# Shaping a minibinder for the Ceceduovirus head vertex protein

The target is the head vertex protein of Ceceduovirus: MEMKSSEIHKKITEKREALIQNALNFVYEYLLKKTNDYNVTVSIPNDIIPTEIRPALIERLVKDGYGVSWSKSNDMYSSYTRLVVVINE

The starting minibinder is: SLEELKKEFKEADKEFRKLLKELFKELAKGKRNSEALDIAFEALDLVEEIEKIIKSDESTEEKIKKLKKLNKELKKTIKAFKKKLRELKESN

Here is the predicted structure of the unmutated complex.
């Protein structure tokens, strides 16, 4: 079975874009569920987001007008980071 | 005790994060379930609320009272999420 380099590159790009879009949709849907009258903020465990898409996800969220930051949880049983997404006024 | 409740929370949170990673794997396969997503959001909100209480200036007695209620809600929500995730995994 033969696959040209351009075909493999296309398939990898499509898979990566789908992962980015799935993560974006998760963030958008979570933000939309918030009904708080204050600043709307969501916090998502970073380890559920594939490492390879994290820079692109952040870039896309920032371009869409969101504030993006990291929060670190450090306790006796776990240590992980959270992606924090804020709707700016 | 407060420390026992904190441990229960952290164990539940760890289980939830594993299940949430499984959800993302199903999403990558093109599978979606709005009920599973809604329950996941509810669990994420509960985790955030519990962490705020743990970090708050409230007395140990007040924290114990609130954590007993919220840990119960979180465990119930995670159980419901796990059920919906199984249904999603078994769908075509």
């Amino acid at each position: 079975m033969e696959m040209k380099s351009s075909e493999i590159h296309k398939k990898i790009t499509e898979k990566r874009e789908a992962l980015i879009q799935n993560a974006l949709n998760f963030v958008y849907e979570y933000l939309l569920k918030k009904t708080n009258d204050y600043n709307v903020t969501v916090s998502i465990p970073n380890d559920i987001i594939p490492t390879e898409i994290r820079p692109a996800l952040i870039e896309r969220l920032v371009k869409d007008g969101y504030g993006v930051s990291w929060s670190k949880s450090n306790d006796m049983y776990s240590s992980y980071t959270r992606l924090v997404v804020v709707i700016n006024e | 005790s407060l420390e026992e409740l904190k441990k229960e929370f952290k164990e539940a949170d760890k289980e939830f994060r594993k299940l949430l990673k499984e959800l993302f794997k199903e999403l990558a396969k093109g599978k979606r379930n709005s009920e599973a997503l809604d329950i996941a959001f509810e669990a994420l909100d509960l985790v955030e609320e519990i962490e705020k209480i743990i970090k708050s200036d409230e007395s140990t007695e007040e924290k114990i009272k609130k954590l007993k209620k919220l840990n119960k809600e979180l465990k119930k929500t995670i159980k419901a999420f796990k059920k919906k995730l199984r249904e999603l995994k078994e769908s075509n």

Every structure and every change in binding described here is a computed prediction, not a laboratory measurement.

## Charged and polar contacts at the rim

The first mutant, p.Asp13Ile + p.Arg17Glu + p.Glu48Met, is predicted to impair binding severely. No reliable complex emerges. In the starting binder, Asp13 hydrogen-bonds to target Tyr80, while Arg17 and Glu48 form salt bridges with target Asp47 and Lys34. None of the replacements can do the same, and Glu17 would probably repel Asp47.

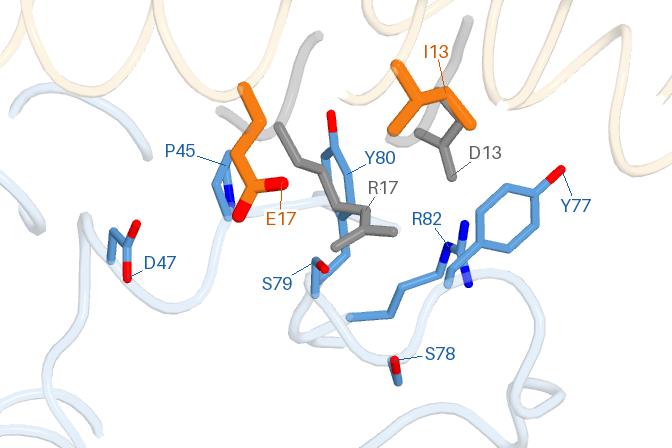
Binder p.Arg17Glu and p.Asp13Ile near target Pro45, Asp47 and Tyr80, with old side chains gray, new ones orange and target residues blue. Throughout, dashed lines are the polar contacts of just the one model drawn; a bond that most other predictions lack is treated as absent in the text.

With p.Lys6Leu + p.Leu37Asn + p.Glu48Pro, the modelled interaction gets stronger. Leu6 reaches target Tyr77, where lysine had no stable contact. Asn37 stays against target Phe26 and adds a hydrogen bond to Glu29, plausibly suiting a spot between a ring and a charge. Pro48 gives up the Lys34 salt bridge, while binder Glu51 gains a hydrogen bond to target Ser73. All three substitutions carry forward in the template, the best design so far.

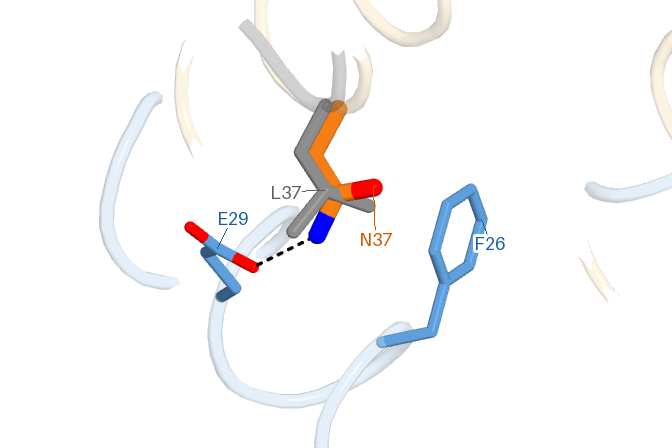
Binder p.Leu37Asn beside target Phe26 and Glu29.

Predicted affinity is far lower for p.Glu3Val + p.Leu27Ser + p.Asp45Leu, which cannot be placed dependably on the target. Binder Glu3 only grazed the surface, but Leu27 rested against target Asn22, and Asp45 linked target Tyr30 and Lys34 through a hydrogen bond and a salt bridge. Leucine can make neither link, a likely cost.

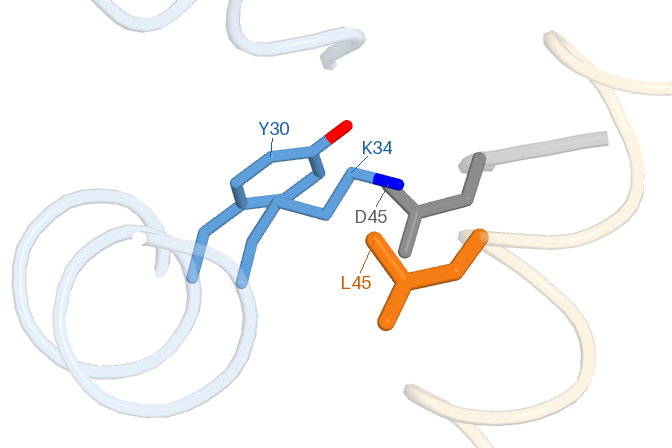
Binder p.Asp45Leu with target Tyr30 and Lys34.

The mutant p.Asn37His + p.Ala40Met + p.Lys55His makes the modelled interaction much weaker. His37 keeps the hydrogen bond to target Glu29 but leaves Phe26, which Met40 now meets; His55 stays peripheral. Binder Asp13 loses target Tyr80, and Leu27 loses its packing with Asn22. The bulkier residues may disturb how the binder sits.

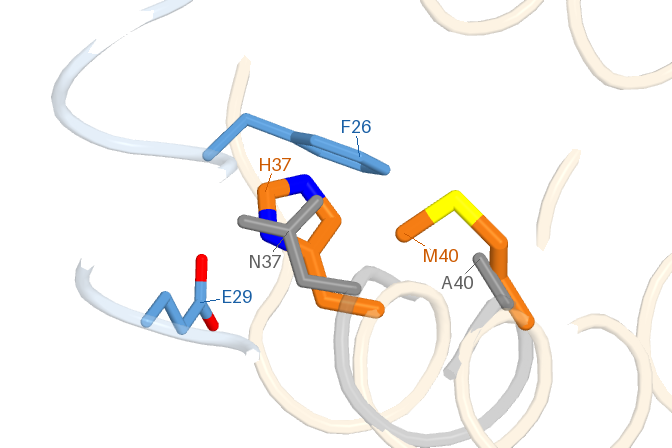
Binder p.Asn37His and p.Ala40Met next to target Phe26 and Glu29.

## The hydrophobic patch around target Phe26

For p.Phe41Asp + p.Asp45Glu + p.Lys55Leu, predicted affinity drops sharply, and the model settles on no clear binding mode. Binder Phe41 spanned target Phe26, Glu29, Tyr30 and Lys33. Aspartate would remove that broad surface and bring a negative charge near Glu29. The longer Glu45 might also fit target Tyr30 and Lys34 less well.

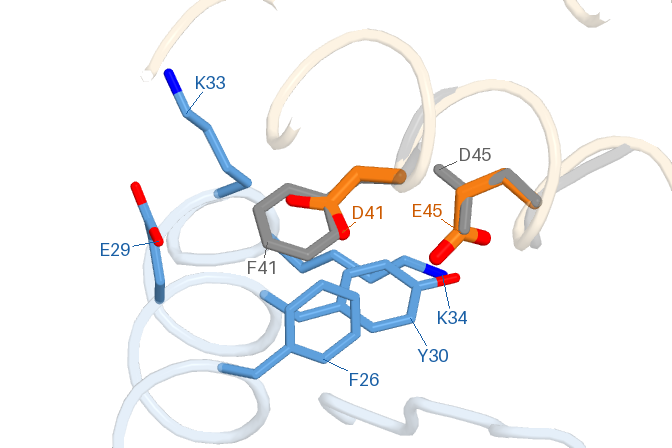
Binder p.Phe41Asp and p.Asp45Glu, laid onto the earlier design's pose, with target Phe26, Glu29, Tyr30, Lys33 and Lys34.

Combining p.Lys7Ser + p.Leu20Lys + p.Val47Ile is predicted to impair binding greatly. The complex becomes too uncertain to read. Binder Lys7 and Val47 were marginal contacts, whereas Leu20 nestled against target Pro45 and Ile48. A charge on that nonpolar surface is the likeliest problem.

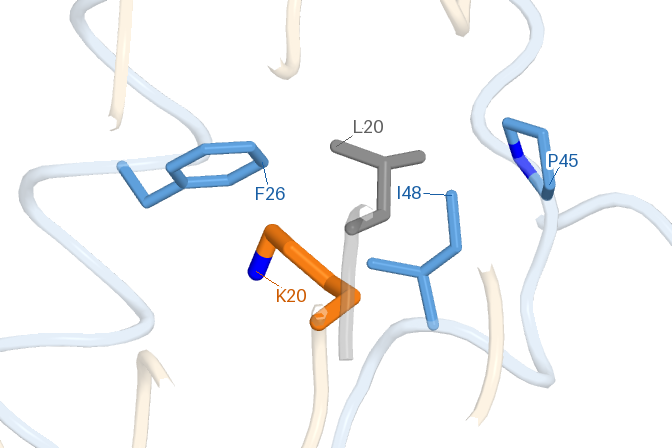
Binder p.Leu20Lys facing target Phe26, Pro45 and Ile48.

With p.Arg17Met + p.Phe24Met + p.Phe41Val, the modelled interaction gets far weaker, leaving no trustworthy arrangement. The binder gives up the charge that paired with target Asp47, the ring that covered Ala23, Phe26 and Ile48, and the ring between Phe26 and Tyr30. Hydrophobicity alone seems insufficient.

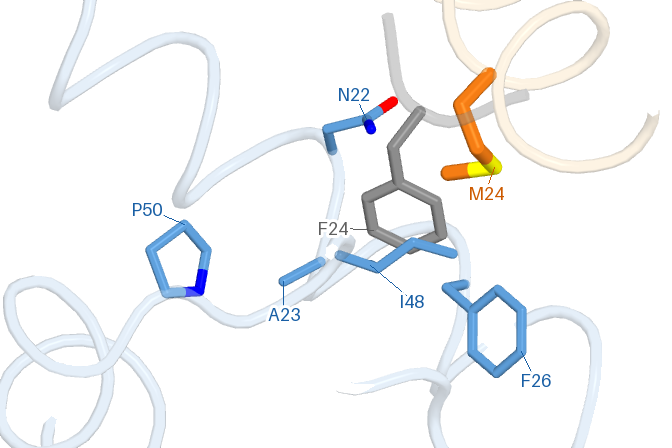
Binder p.Phe24Met among target Ala23, Phe26 and Ile48.

The set p.Lys10Arg + p.Leu20Glu + p.Asn37Ser has much lower predicted affinity. Its position on the target is unresolved. Arg10 keeps the charge of the lysine that lay against target Tyr77, but Ser37 may be too short for Glu29. With either charge at binder position 20, mutants now fare poorly, suggesting that target Pro45 and Ile48 need a nonpolar partner.

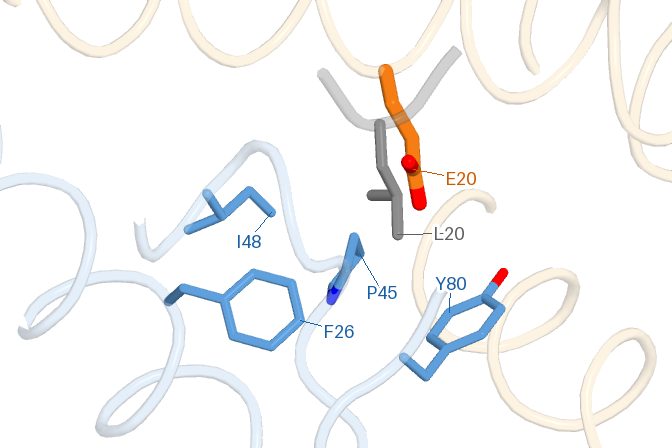
Binder p.Leu20Glu near target Phe26, Pro45 and Ile48.

## From target Tyr80 across to Leu19

Predicted binding is essentially unchanged by p.Asp13Leu + p.Ile54Thr + p.Lys55Asp, so the template stays. Leu13 still leans on target Tyr80 without aspartate's hydrogen bond. Thr54 skims target Asp75 as isoleucine did, Asp55 has no lasting contact, and binder Glu51 loses its bond to target Ser73. Neither hydrogen bond appears essential.

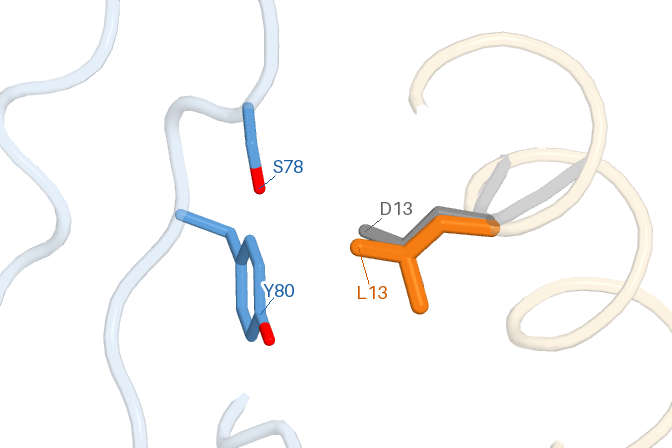
Binder p.Asp13Leu beside target Ser78 and Tyr80.

The mutant p.Phe24Glu + p.Ala40Val + p.Phe41Met weakens the modelled interaction drastically. Met41 keeps phenylalanine's partners and Val40 meets target Phe26 and Pro45, but Glu24 abandons Ala23, Phe26 and Ile48 for Leu19. The binder shifts, picking up other contacts while losing target Tyr77 and the Tyr80 hydrogen bond. A charge unsuited to the hydrophobic patch may drive the move.

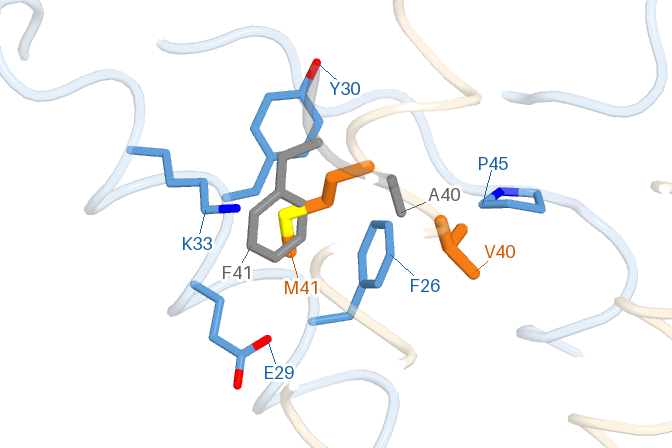
Binder p.Phe41Met and p.Ala40Val with target Phe26, Tyr30, Lys33 and Pro45.

Predicted affinity is lower for p.Asn37Lys + p.Glu51Trp + p.Lys55Arg. Lys37 forms a salt bridge with target Glu29 but leaves Phe26. Trp51 touches target Ser73 and Asp75 and hydrogen-bonds to Tyr80, sacrificing the Arg82 salt bridge and the Ser73 bond. Arg55 remains at the fringe. The new contacts apparently do not repay the old.

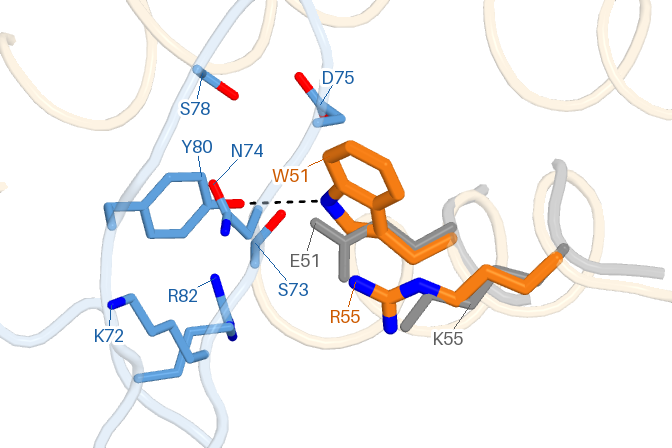
Binder p.Glu51Trp and p.Lys55Arg near target Ser73, Asp75, Tyr80 and Arg82.

Together, p.Lys21Glu + p.Phe24Lys + p.Leu44Tyr are predicted to impair binding heavily, and no credible complex forms. Each has a plausible cost. Glu21 puts an acid where lysine lay against target Asp47 and Ile48, Lys24 brings charge to the hydrophobic patch, and Tyr44 may overfill leucine's space among target Phe26, Tyr30 and Pro45.

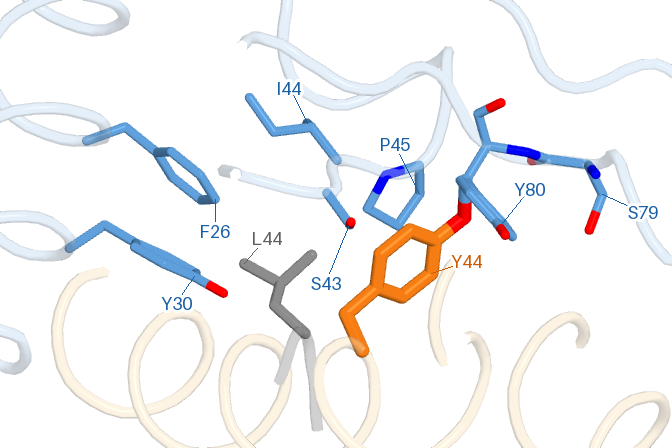
Binder p.Leu44Tyr among target Phe26, Tyr30 and Pro45.

The modelled interaction is much weaker with p.Leu23Ala + p.Leu27Phe + p.Phe41Leu. Ala23 loses a faint contact with target Phe26, while Phe27 and Leu41 keep their predecessors' partners. Elsewhere, binder Asp45 gains a salt bridge with target Lys33, but Asp13 leaves Tyr80 and Leu20 leaves Pro45. The local contacts do not explain so large a decline.

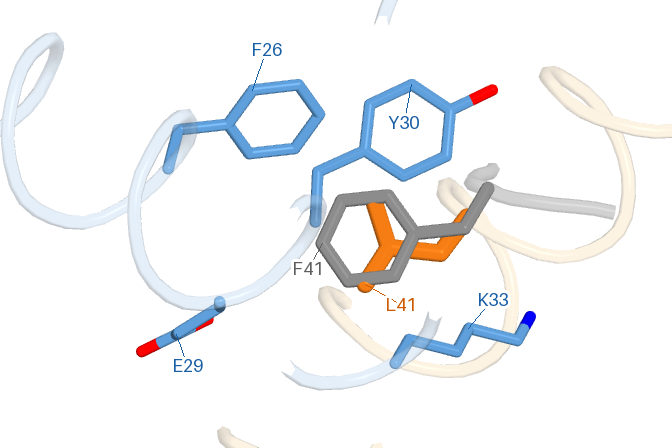
Binder p.Phe41Leu against target Phe26, Glu29, Tyr30 and Lys33.

## The Tyr77 loop and the target's long helix

For p.Leu6Ile + p.Asn37Gln + p.Ile54Leu, predicted affinity holds about level, and the template is kept. Ile6 still meets target Tyr77, which Leu54 now joins. Gln37 reproduces both the Phe26 contact and the Glu29 hydrogen bond, so either amide seems to suit this spot.

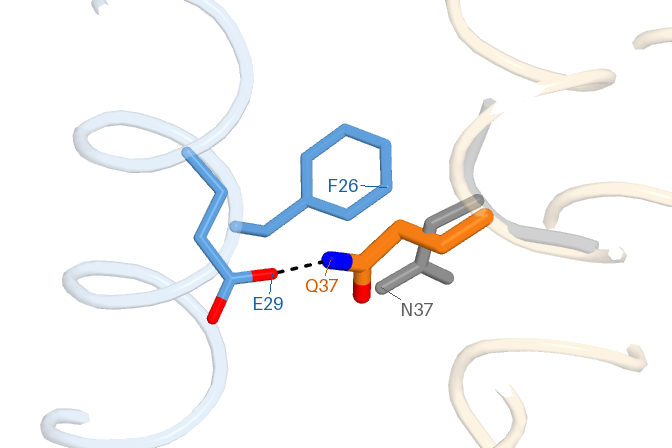
Binder p.Asn37Gln with target Phe26 and Glu29.

The combination p.Lys7Glu + p.Glu51Val + p.Lys55Leu is predicted to impair binding. Glu7 loses a slight touch on target Tyr77 and Leu55 only brushes Asp75. Val51 forfeits the links to target Ser73 and Arg82, although binder Phe9 and Ile54 now reach Tyr77. Both replacements of Glu51 come with a predicted loss, suggesting that its salt bridge matters.

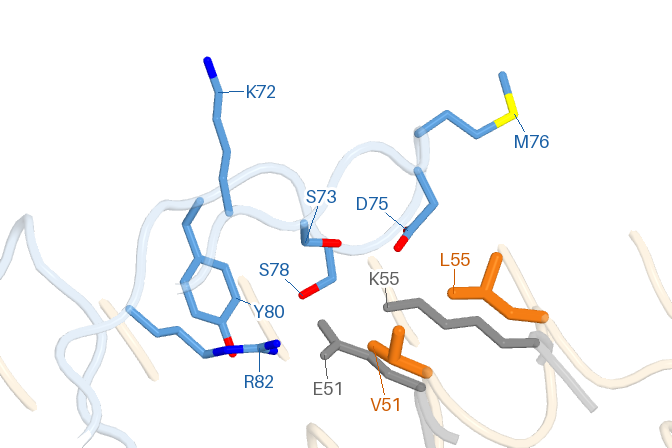
Binder p.Glu51Val and p.Lys55Leu near target Ser73, Asp75 and Arg82.

With p.Lys7Phe + p.Lys10Tyr + p.Lys21Phe, the modelled interaction gets weaker. Phe7 and Tyr10 both lie against target Tyr77, and Tyr10 also reaches Asp75. Phe21 keeps target Ile48 but loses Asp47, and binder Asp13 and Leu20 lose packing with target Tyr80 and Pro45. Extra rings may be a poor trade for lysines near these acidic residues.

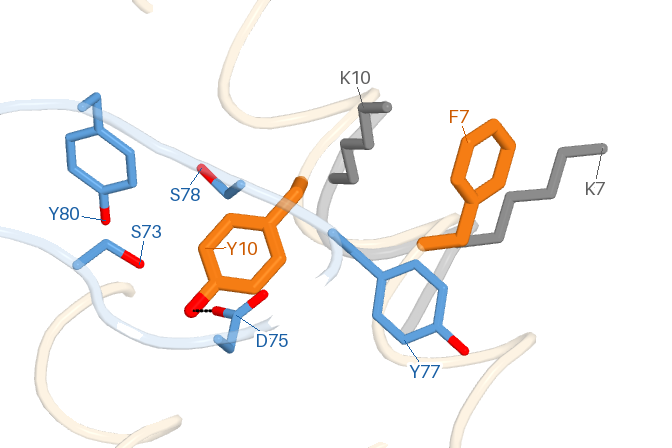
Binder p.Lys10Tyr and p.Lys7Phe around target Asp75 and Tyr77.

Predicted affinity falls with p.Lys10Arg + p.Arg17Tyr + p.Phe41Ile. Arg10 maintains the contact with target Tyr77. Tyr17 covers target Pro45, Ile48 and Tyr80, but offers Asp47 a hydrogen bond in place of a salt bridge, and Ile41 no longer reaches target Lys33. The lost charge pair and the missing ring could both contribute.

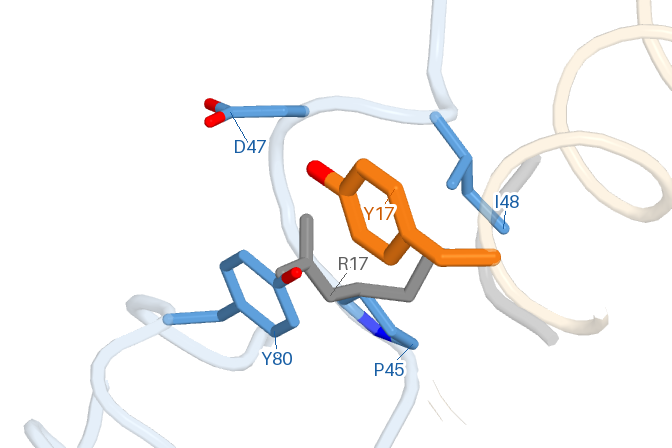
Binder p.Arg17Tyr with target Pro45, Asp47, Ile48 and Tyr80.

The mutant p.Glu3Ala + p.Phe24Leu + p.Ala28Leu gives a weaker modelled interaction. Ala3 is out of contact, and Leu28 settles on target Leu19. Leu24 retains target Phe26 and Ile48 but misses Ala23, while binder Leu27 loses packing with target Asn22. Leucine probably fills this patch less completely than phenylalanine.

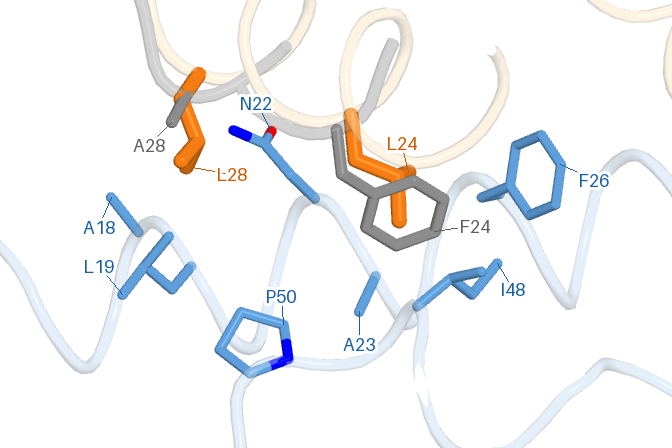
Binder p.Phe24Leu and p.Ala28Leu facing target Leu19, Ala23, Phe26 and Ile48.

The set p.Leu27Phe + p.Glu42Lys + p.Ile53Val is predicted to improve binding, and becomes the template. Phe27 keeps the backbone hydrogen bond to target Asn22 and extends its packing to Leu19, Ala23 and Phe26. Binder Phe9, Leu23 and Phe24 also gain contacts, though Leu20 loses target Pro45 and Glu51 loses Ser73. Lys42 and Val53 make no stable target contact, so Phe27 is the likeliest contributor, without being isolated. It spread less in the earlier mutant with Ala23 and Leu41 in the binder, so its benefit may depend on its neighbours.

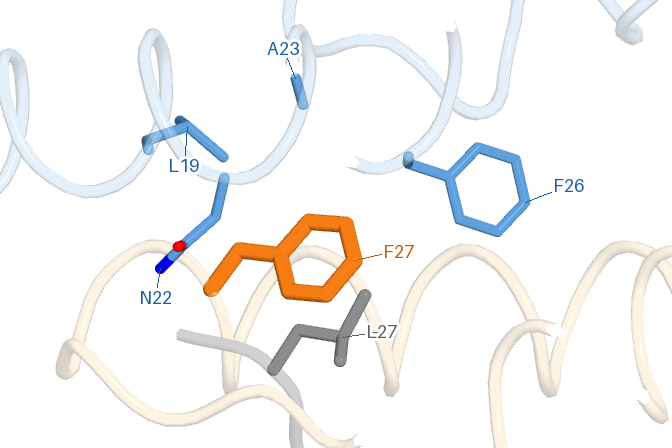
Binder p.Leu27Phe alongside target Leu19, Asn22, Ala23 and Phe26.

## The whole interface

This last template is the best design overall, carrying p.Lys6Leu + p.Leu27Phe + p.Leu37Asn + p.Glu42Lys + p.Glu48Pro + p.Ile53Val. Its interface is modelled with confidence, and its predicted binding is far stronger than at the start.

Its sequence is: SLEELLKEFKEADKEFRKLLKELFKEFAKGKRNSEANDIAFKALDLVPEIEKVIKSDESTEEKIKKLKKLNKELKKTIKAFKKKLRELKESN

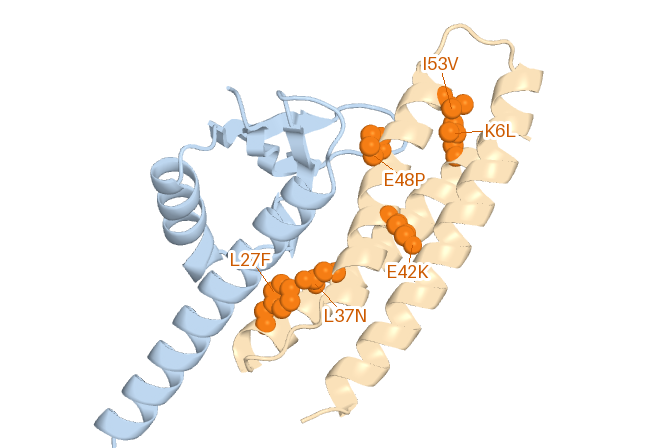
The final complex, with the target pale blue, the binder pale orange and side chains that differ from the start as orange spheres.

Because substitutions came in groups, preferences at single positions are inferences. The predictions favor a well-filled hydrophobic centre around target Phe26. Binder Phe24 and Phe27 cover the surface from target Leu19 to Ile48, Phe41 lies across Phe26 and Tyr30, and leucines at 20, 23 and 44 fill in around them.

At the rim, the predictions favor matched polar partners: binder Arg17 and Lys21 for target Asp47, Asp45 for Tyr30 and Lys34, and Glu51 for Arg82. An amide at binder position 37 serves both target Phe26 and Glu29. Binder Phe9, Lys10 and Ile54 meet target Tyr77, and there appears to be some latitude at binder positions 6, 13, 54 and 55.

The models argue against charges at binder positions 20, 24 and 41, against replacing the rings at 24 and 41, and against trading the salt bridges of 17, 45 and 51 for hydrophobic bulk. Added contacts are not enough in themselves, since several mutants gain them and still lose predicted affinity.